# Minibinder mutations against a DUF1697 domain-containing protein

The target is a DUF1697 domain-containing protein from Acidobacteriota.

Target sequence: MRYVAFLRGINVGGNKLIKMDALAAAFTAAGFRNVKTYIASGNVIFESRTSNIDSLEKKAEKKLIETFGHNIAVVIFSLAELQALIESDVFTRITSQADAMLLVTFLKTNVKPAKLPIESKTENLKVFAMQDRVAFTVALRKKTGWFGFPNNFIEKQLGVGATTRQWRTLKKVVAVANAI

Starting minibinder: MTKIEKLILKSYKFQSPFFKGILTILGFGKKLSEKEKKKLFKKILKNNGFDFEEFKENYIEDLVKRAKLTKKEAKEVFRYLKKEYLKLVKKYQ

The predicted pose of the binder on its target:
Amino acid sequence: MRYVAFLRGINVGGNKLIKMDALAAAFTAAGFRNVKTYIASGNVIFESRTSNIDSLEKKAEKKLIETFGHNIAVVIFSLAELQALIESDVFTRITSQADAMLLVTFLKTNVKPAKLPIESKTENLKVFAMQDRVAFTVALRKKTGWFGFPNNFIEKQLGVGATTRQWRTLKKVVAVANAI
Amino acid sequence: MTKIEKLILKSYKFQSPFFKGILTILGFGKKLSEKEKKKLFKKILKNNGFDFEEFKENYIEDLVKRAKLTKKEAKEVFRYLKKEYLKLVKKYQ
């Protein structure tokens, strides 16, 4: 079965840079097959016979700390789950606006807020929908000139580990995974 | 003034606080001591970390549209800032 691992914060704001060939080698050394990376934000396509997501995440996280010397949170989805998410096309009803950024946040567990939407005024963003372990955000440009980022807000609101990508990045990762 | 310095000045008002902070550390503006640079860098990371590869296309598009750089020029600014940021990460590690 084919999977995608989304690594939390590996080449942003942190002290340690991880090269994509080293990341691929670490996943291969963990026993995952047909490993391919997509961009330095840490998207790893791989195959495994195991279907237990928690077990796959723990196995990857253990290998990453052994290899790179620090904890790196990993959220894993099957390619089938991600394809279904894209086909649902939650952003279709959101009119494309010049200064809006469309973001998806992958959660380690399936936790829901009491109600949607939830909004961060300081980050100028709104979480408007959730499907399974995925939250969907529209972020607008802040007064400071750049977009808010929903990851820490969502983690605090839901009490769960998470990692965030743009909608267009997710679509590109799935396209690469389908072409292998 | 070098080519890259001219491009940075042309685009400066459109840079996010993250990049304006990095530029201040690099000497674009107020002079800072090494202690002040380290303190500012840590504050930048705490408040406004930036995933260069995730947002590369957005950043380039933004400079073309808002700062009126060519796509080639915006890519040069991006590469310069990413390179300088990574040097600062190593320096203040």
């Amino acid at each position: 079965m084919r999977y995608v691992a989304f690594l939390r914060g590996i080449n942003v704001g942190g002290n340690k840079l991880i090269k994509m060939d080293a990341l691929a080698a670490a996943f291969t050394a963990a026993g995952f097959r047909n490993v391919k990376t997509y961009i330095a934000s840490g998207n790893v396509i791989f195959e495994s016979r195991t279907s237990n997501i928690d077990s796959l995440e723990k196995k990857a996280e253990k290998k990453l700390i052994e290899t790179f010397g620090h904890n790196i949170a990993v959220v894993i989805f099957s390619l089938a789950e991600l394809q279904a998410l894209i086909e649902s096309d939650v952003f279709t009803r959101i009119t494309s606006q010049a200064d809006a950024m469309l973001l998806v946040t992958f959660l380690k567990t399936n936790v829901k807020p009491a109600k949607l939407p939830i909004e961060s005024k300081t980050e100028n963003l709104k979480v408007f929908a959730m499907q399974d372990r995925v939250a969907f955000t529209v972020a607008l440009r802040k007064k400071t000139g750049w977009f808010g980022f929903p990851n820490n807000f969502i983690e605090k609101q839901l009490g769960v580990g998470a990692t965030t990508r743009q909608w267009r990045t997710l679509k590109k990762v799935v396209a690469v995974a389908n072409a292998i | 003034m070098t080519k890259i310095e001219k491009l940075i000045l042309k685009s400066y008002k459109f840079q996010s606080p993250f990049f304006k902070g990095i530029l201040t550390i690099l000497g674009f503006g107020k002079k800072l001591s090494e202690k002040e640079k380290k303190k500012l860098f840590k504050k930048i990371l705490k408040n406004n970390g930036f995933d260069f590869e995730e947002f590369k296309e957005n950043y380039i598009e933004d400079l073309v549209k808002r700062a009126k750089l060519t796509k080639k020029e915006a890519k040069e600014v991006f590469r310069y800032l990413k390179k300088e940021y990574l040097k600062l990460v190593k320096k203040y590690q």

Every structure and effect on binding described here is a computational prediction, and none has been measured.

## Candidate 1: D51F, F55P, Q93E

With these mutations, predicted binding is greatly reduced, and the starting design remains the incumbent. The candidate has no reliable placement on the target. In the incumbent, loop residue D51 touches target V12, Q93 grazes target N15, and F55 in helix 4 rests against target M101, F149 and Q166. Proline may disrupt that helix, though the other mutations could contribute.

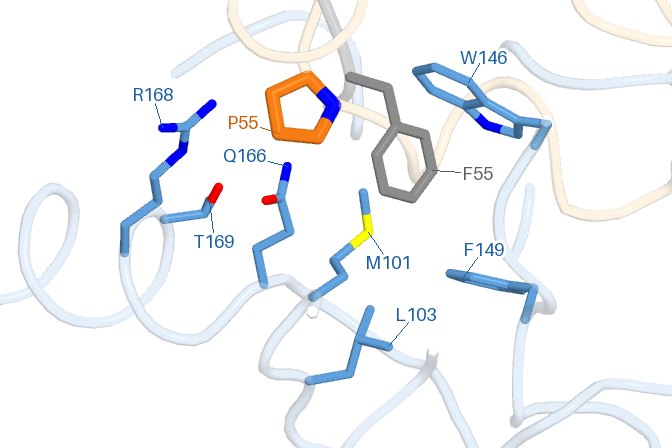
F55P laid onto the earlier design's pose near target M101, F149 and Q166, with the old side chain gray, the new one orange and target residues blue. The close-ups each come from a single predicted structure, whose polar contacts are dashed; the text counts only contacts that most of the models share.

## Candidate 2: E54D, R66V, L86V

This candidate underperforms in silico. At binder position 54 in helix 4, aspartate keeps the hydrogen bonds to target Q166 and T169 but no longer packs against R165 and Q166. R66V removes a like-charge approach to target R141 along with the packing there, and L86V in helix 5 gives up target L17. Shorter side chains may cost more than the relieved repulsion returns.

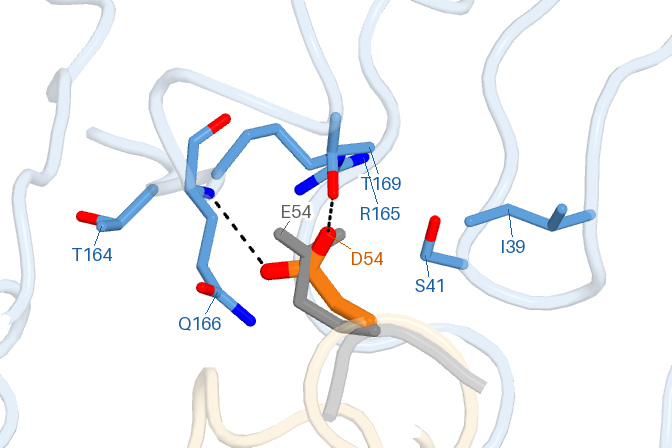
E54D beside target R165, Q166 and T169.

## Candidate 3: E54K, D62E, Y85E

The trio is predicted to bind far worse, and no dependable complex emerges. E54K reverses a charge beside target R165, D62E lengthens the acid that pairs with target R141, and Y85E replaces a hydrogen-bond donor to the target G13 backbone. The charge reversal is a plausible culprit, but is not tested alone.

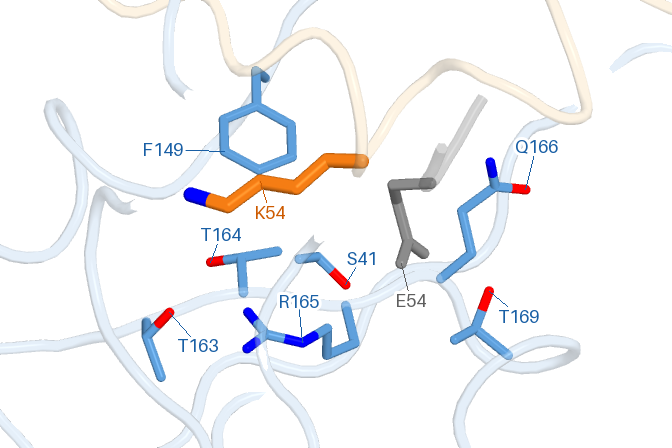
E54K among target R165, Q166 and T169.

## Candidate 4: E53L, F55Y, D62Y

Predicted binding is reduced. Binder L53 extends its contact from target A40 to N11 and S41, while Y55 adds target L103, F147 and a hydrogen bond to the G148 backbone. Y62 still touches target R141 and W146, but cannot form the salt bridge that aspartate makes with R141. The extra packing may not cover that loss.

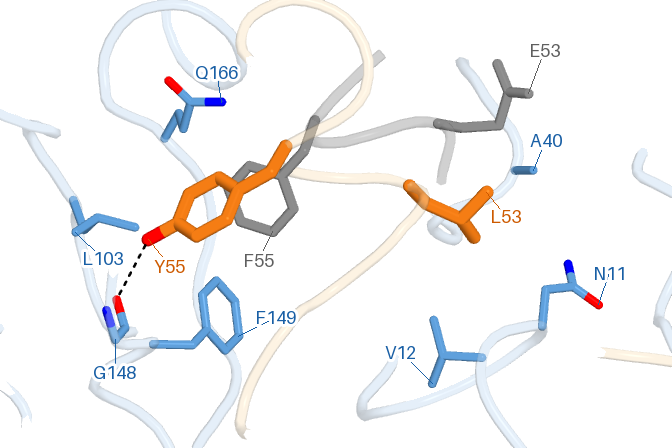
F55Y and E53L with target N11, A40, L103, G148 and F149.

## Candidate 5: F50I, E54L, F55H

This set underperforms the incumbent in silico, and the binder shifts on the target. Binder L54 packs against target M101, L103, F149 and R165 and retains a backbone hydrogen bond to Q166, but loses glutamate's side-chain hydrogen bonds. Binder H55 keeps target M101 and trades F149 and Q166 for W146 and F147, while I50 gains a backbone hydrogen bond to target G13. Hydrophobic contact appears a poor substitute for E54's polar anchoring, although the shift blurs attribution.

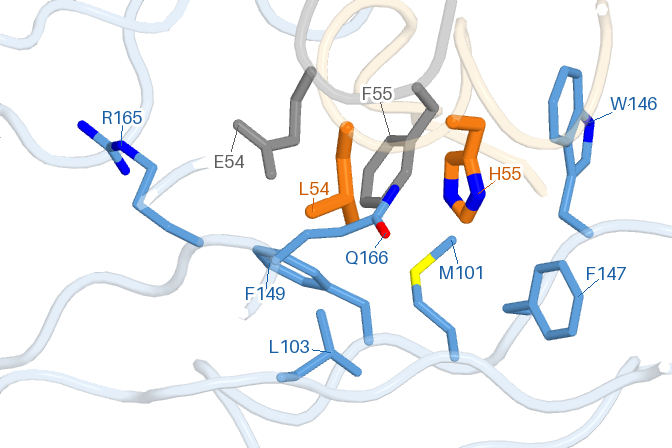
E54L and F55H near target M101, F149, R165 and Q166.

## Candidate 6: P17R, D51E, E53V

Predicted binding is sharply reduced, with no trustworthy docked arrangement. The original binder residues touch target T144, V12 and A40, respectively. Arginine adds bulk and charge to helix 2, glutamate lengthens a loop side chain, and valine is a poor helix former. Which of these matters is unresolved.

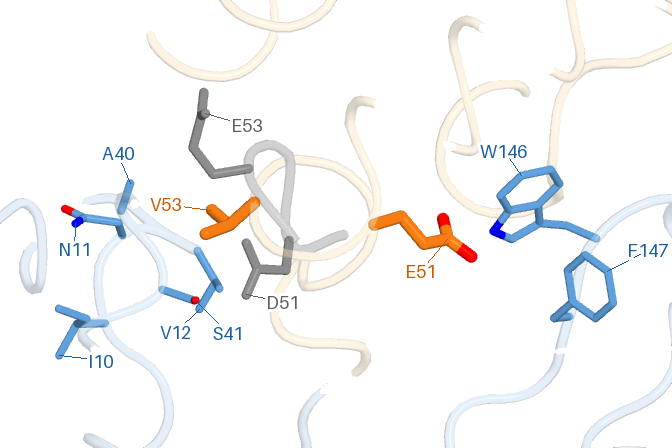
E53V and D51E near target N11, V12, A40 and S41.

## Candidate 7: P17E, E57M, D62N

Together these are predicted to bind worse. Binder E17 keeps the contact with target T144. In helix 4, M57 abandons the salt bridge to target K172 and only brushes R168, while N62 replaces the salt bridge to target R141 with a hydrogen bond. Neutralizing acids that face basic target residues is the likely cost.

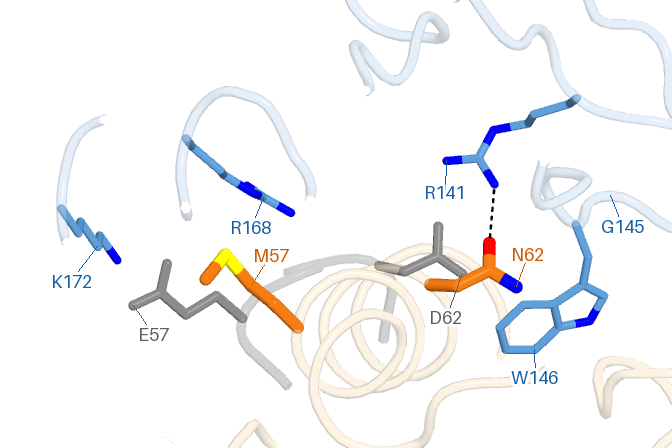
D62N and E57M with target R141, W146, R168 and K172.

## Candidate 8: E57Q, N58Q, R66W

The candidate underperforms in silico. Binder Q57 hydrogen-bonds to target K172 without the former charge pairing. The longer Q58 retains target M101 and R168 but loses W146 and the hydrogen bond to Q166, which suggests that asparagine's length fits better. Binder W66 only skims target D99 and R141, so removing the positive charge again brings no net gain in this combination.

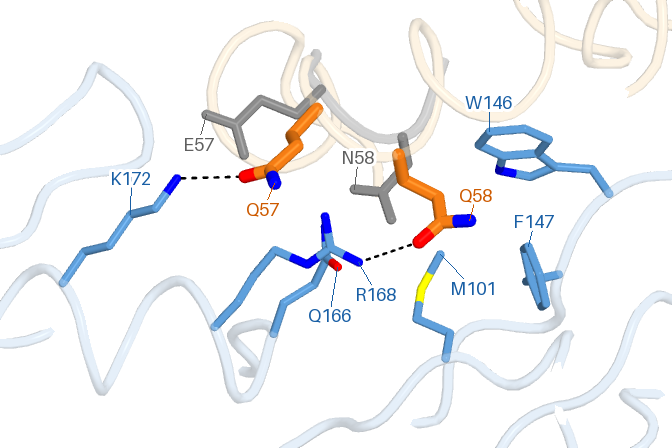
N58Q and E57Q near target M101, Q166, R168 and K172.

## Candidate 9: E54N, K65Y, Y85D

These mutations leave predicted binding much reduced and the binder's placement uncertain. E54N shortens and neutralizes the side chain that bonds to target Q166 and T169. Y85D removes the hydroxyl that reaches the target G13 backbone, while binder K65 has no persistent contact to lose. Positions 54 and 85 are therefore the likelier causes.

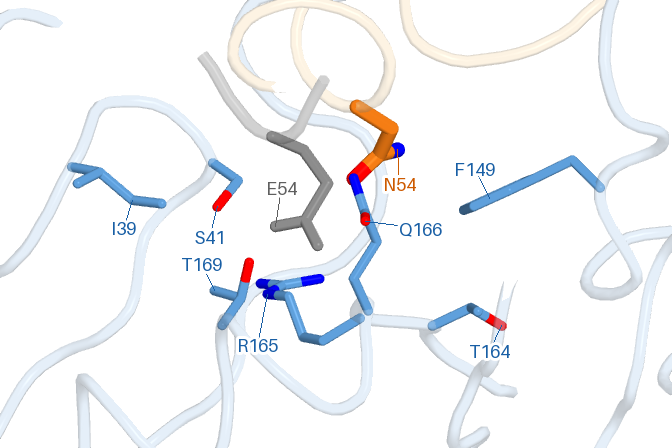
E54N beside target R165, Q166 and T169.

## Candidate 10: E53S, E54H, E61S

This combination is predicted to bind far worse and yields no credible complex. It strips acids from helix 4 that engage target A40, the R165, Q166 and T169 cluster, and R168, respectively. Serine can hardly reproduce E61's salt bridge, and histidine probably cannot match E54's hydrogen-bond geometry.

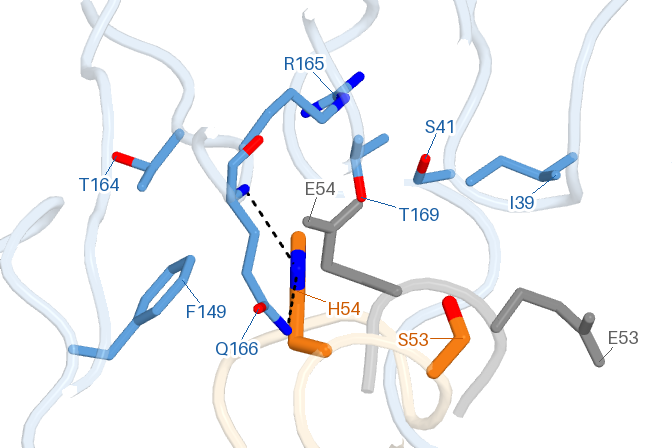
E54H and E53S near target I39, S41, Q166 and T169.

## Candidate 11: L45I, E53D, Y59M

This candidate outperforms the starting design in silico and becomes the incumbent, carrying all three mutations forward. Where binder E53 simply touches target A40, D53 hydrogen-bonds to its backbone and packs against I39. The shorter acid may position its carboxylate better, though it is not tested alone.

Binder M59 makes firmer contact with target W146, while I45 in helix 3 only grazes target G13 and G14. Binder F50 gains a backbone hydrogen bond to target V12, and Y85 switches its hydrogen bond from target G13 to V12.

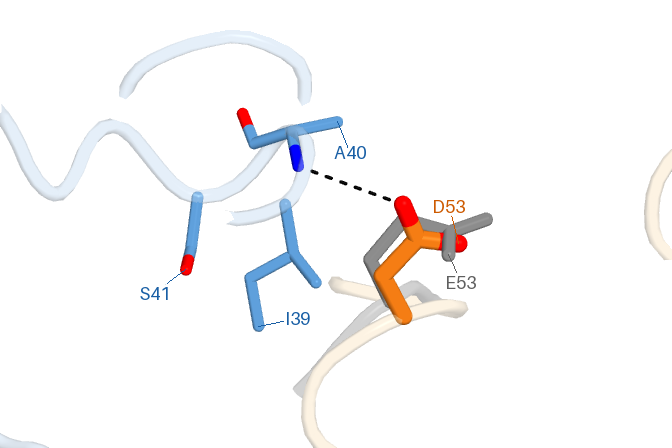
E53D with target I39, A40 and S41.

## Candidate 12: P17L, E54Y, D62W

Against the new incumbent, predicted binding is greatly reduced, and no reliable pose is found. Large aromatics replace the acids that engage target Q166, T169 and R141, so both crowding and lost polar bonds are plausible. P17L also alters the binder's contact point with target T144.

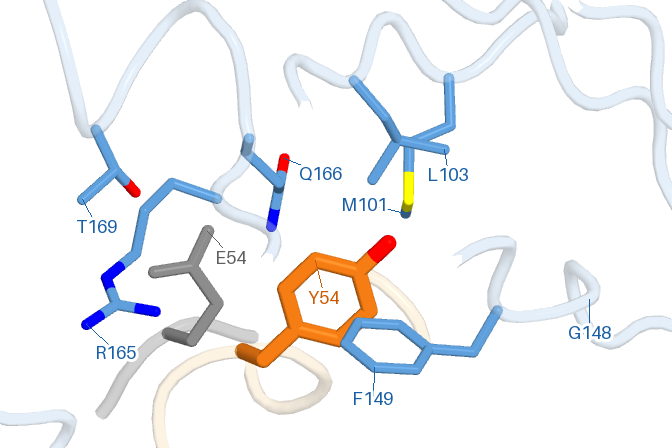
E54Y among target F149, R165, Q166 and T169.

## Candidate 13: N47K, D51S, F55L

These mutations are predicted to bind better, and all pass into the next incumbent. Binder K47 in helix 3 lies against target W146, whereas asparagine has no steady partner. Binder S51 keeps target S41 but releases V12. Binder L55 gives up phenylalanine's packing on target W146 and F149 and only brushes M101 and Q166.

The pose shifts, bringing binder P17 against target G145 and W146, and F18 against W146. Less bulk at position 55 may permit this rearrangement, but no mutation can be credited individually.

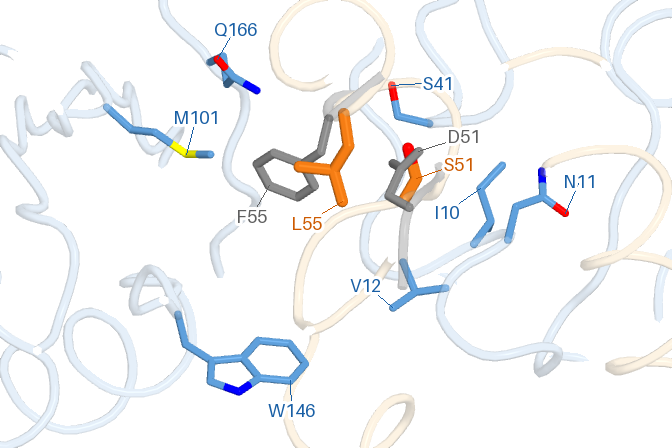
F55L and D51S near target V12, S41, M101, W146 and Q166.

## Candidate 14: S16L, I45V, Q93L

Predicted binding is essentially unchanged, so the incumbent stays. Binder L16 reaches target F147 from a loop where serine has no lasting contact. V45 preserves the contact with target G13, and the terminal L93 only skims target G13 and G14. The added hydrophobic contact brings no evident net benefit here.

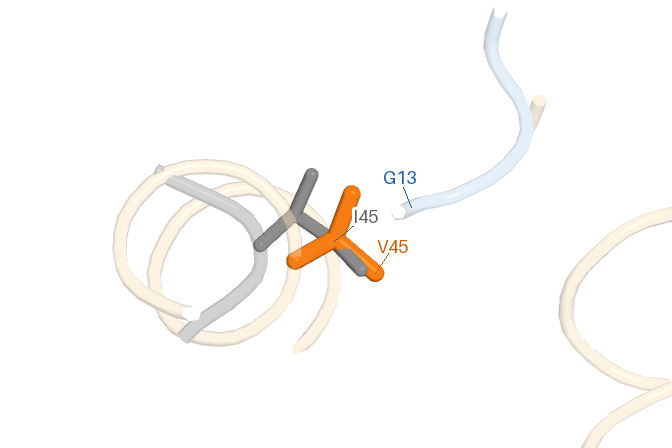
I45V beside target G13.

## Candidate 15: E54D, L55N, N58D

The candidate underperforms heavily in silico. Binder N55 gains hydrogen bonds to target W146 and Q166, and D58 adds a salt bridge to target R168. However, D54 keeps only its backbone hydrogen bond to target Q166, and binder P17, F18 and I44 all leave target W146. The new polar bonds apparently cannot offset those losses.

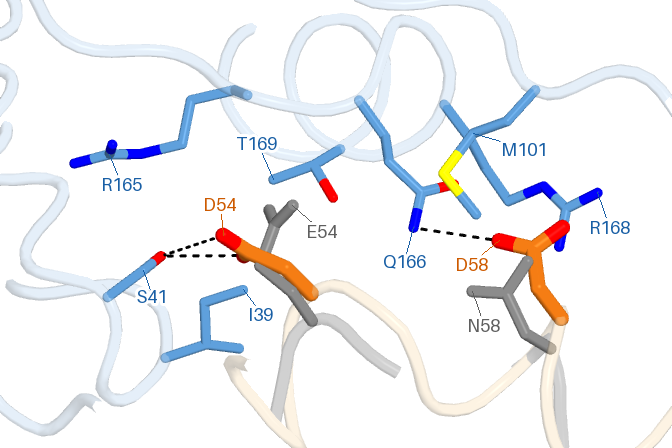
E54D and N58D with target R165, Q166, R168 and T169.

## Candidate 16: G49I, N58D, E61D

Predicted binding is strongly reduced. Binder I49 packs against target F149, though replacing a loop glycine may strain the backbone. Binder D58 again pairs with target R168, while the shortened D61 loses its own salt bridge to that arginine. Binder F18, I44 and K47 lose target W146. Both N58D candidates disturb packing around this tryptophan, which casts suspicion on the mutation without isolating it.

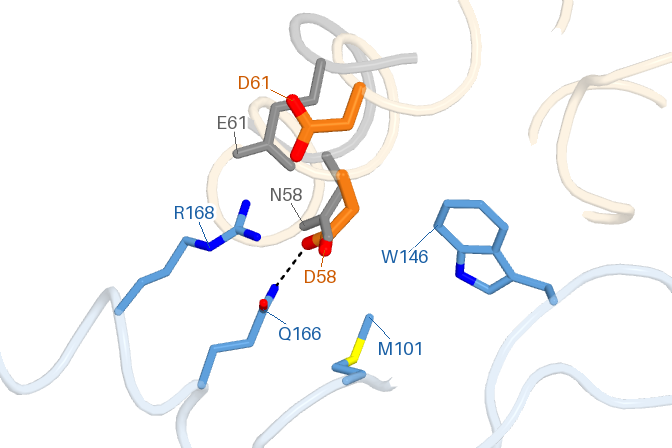
N58D and E61D near target M101, W146, Q166 and R168.

## Candidate 17: S16L, F52I, M59F

This set outperforms the incumbent in silico and replaces it. Binder L16 again packs against target F147, while neither I52 nor F59 in helix 4 holds a steady target contact. Elsewhere, binder F50 gains target F147 and G148, and I45 gains target V12. Because S16L also appears in a neutral candidate, the helix mutations may help indirectly by adjusting the binder's internal packing. Their own contacts do not explain the gain.

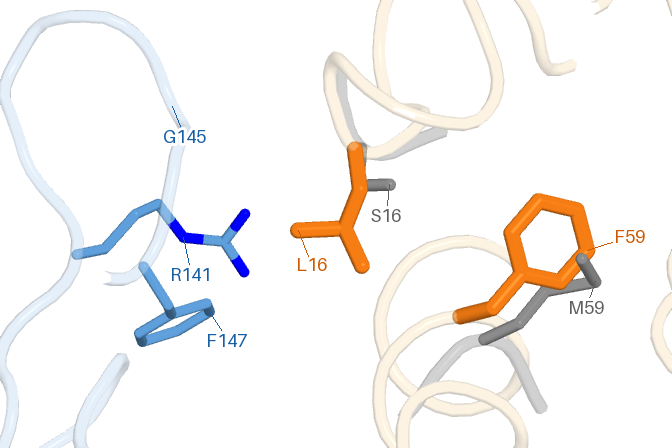
S16L and M59F near target R141, G145 and F147.

## The resulting design

Candidate 17 is the best overall, with a confidently modelled interface and far better predicted binding than the start. It carries S16L, L45I, N47K, D51S, F52I, E53D, F55L and Y59F.

Final minibinder: MTKIEKLILKSYKFQLPFFKGILTILGFGKKLSEKEKKKLFKKIIKKNGFSIDELKENFIEDLVKRAKLTKKEAKEVFRYLKKEYLKLVKKYQ

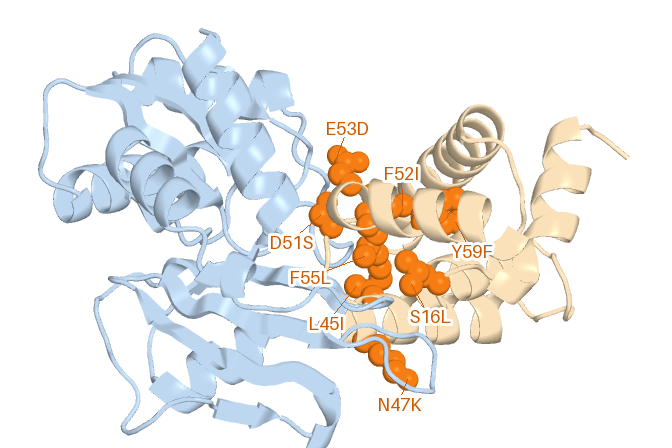
The whole final complex, with the target pale blue, the binder pale orange and side chains that differ from the start as orange spheres.

## What the predictions favor

The predictions favor an acidic face on binder helix 4. E54 hydrogen-bonds to target S41, Q166 and T169, and every candidate replacing it underperforms, although always alongside other mutations. E61 and D62 pair with target R168 and R141, respectively. Length appears to matter as well as charge: the favored pattern is aspartate at 53 for the target A40 backbone, glutamate at 54, 57 and 61, aspartate at 62, and neutral asparagine at 58 for target Q166.

They also favor nonpolar packing around the target's aromatic loop. Binder P17, F18, I44, K47 and N48 surround target W146, L16 meets F147, and F50 lies against M101, L103 and F147 through F149. Position 55 does well as leucine, with little direct contact. Along the target's V12 to L17 loop, binder I45, L86 and V89 supply hydrophobic side chains, and Y85 supplies a hydrogen bond to the backbone.

The changes to avoid, on these predictions, are replacing E54, neutralizing or enlarging D62, shortening E61, putting proline at 55 or an acid at 58 or 85, and adding polar bonds at the expense of packing around target W146.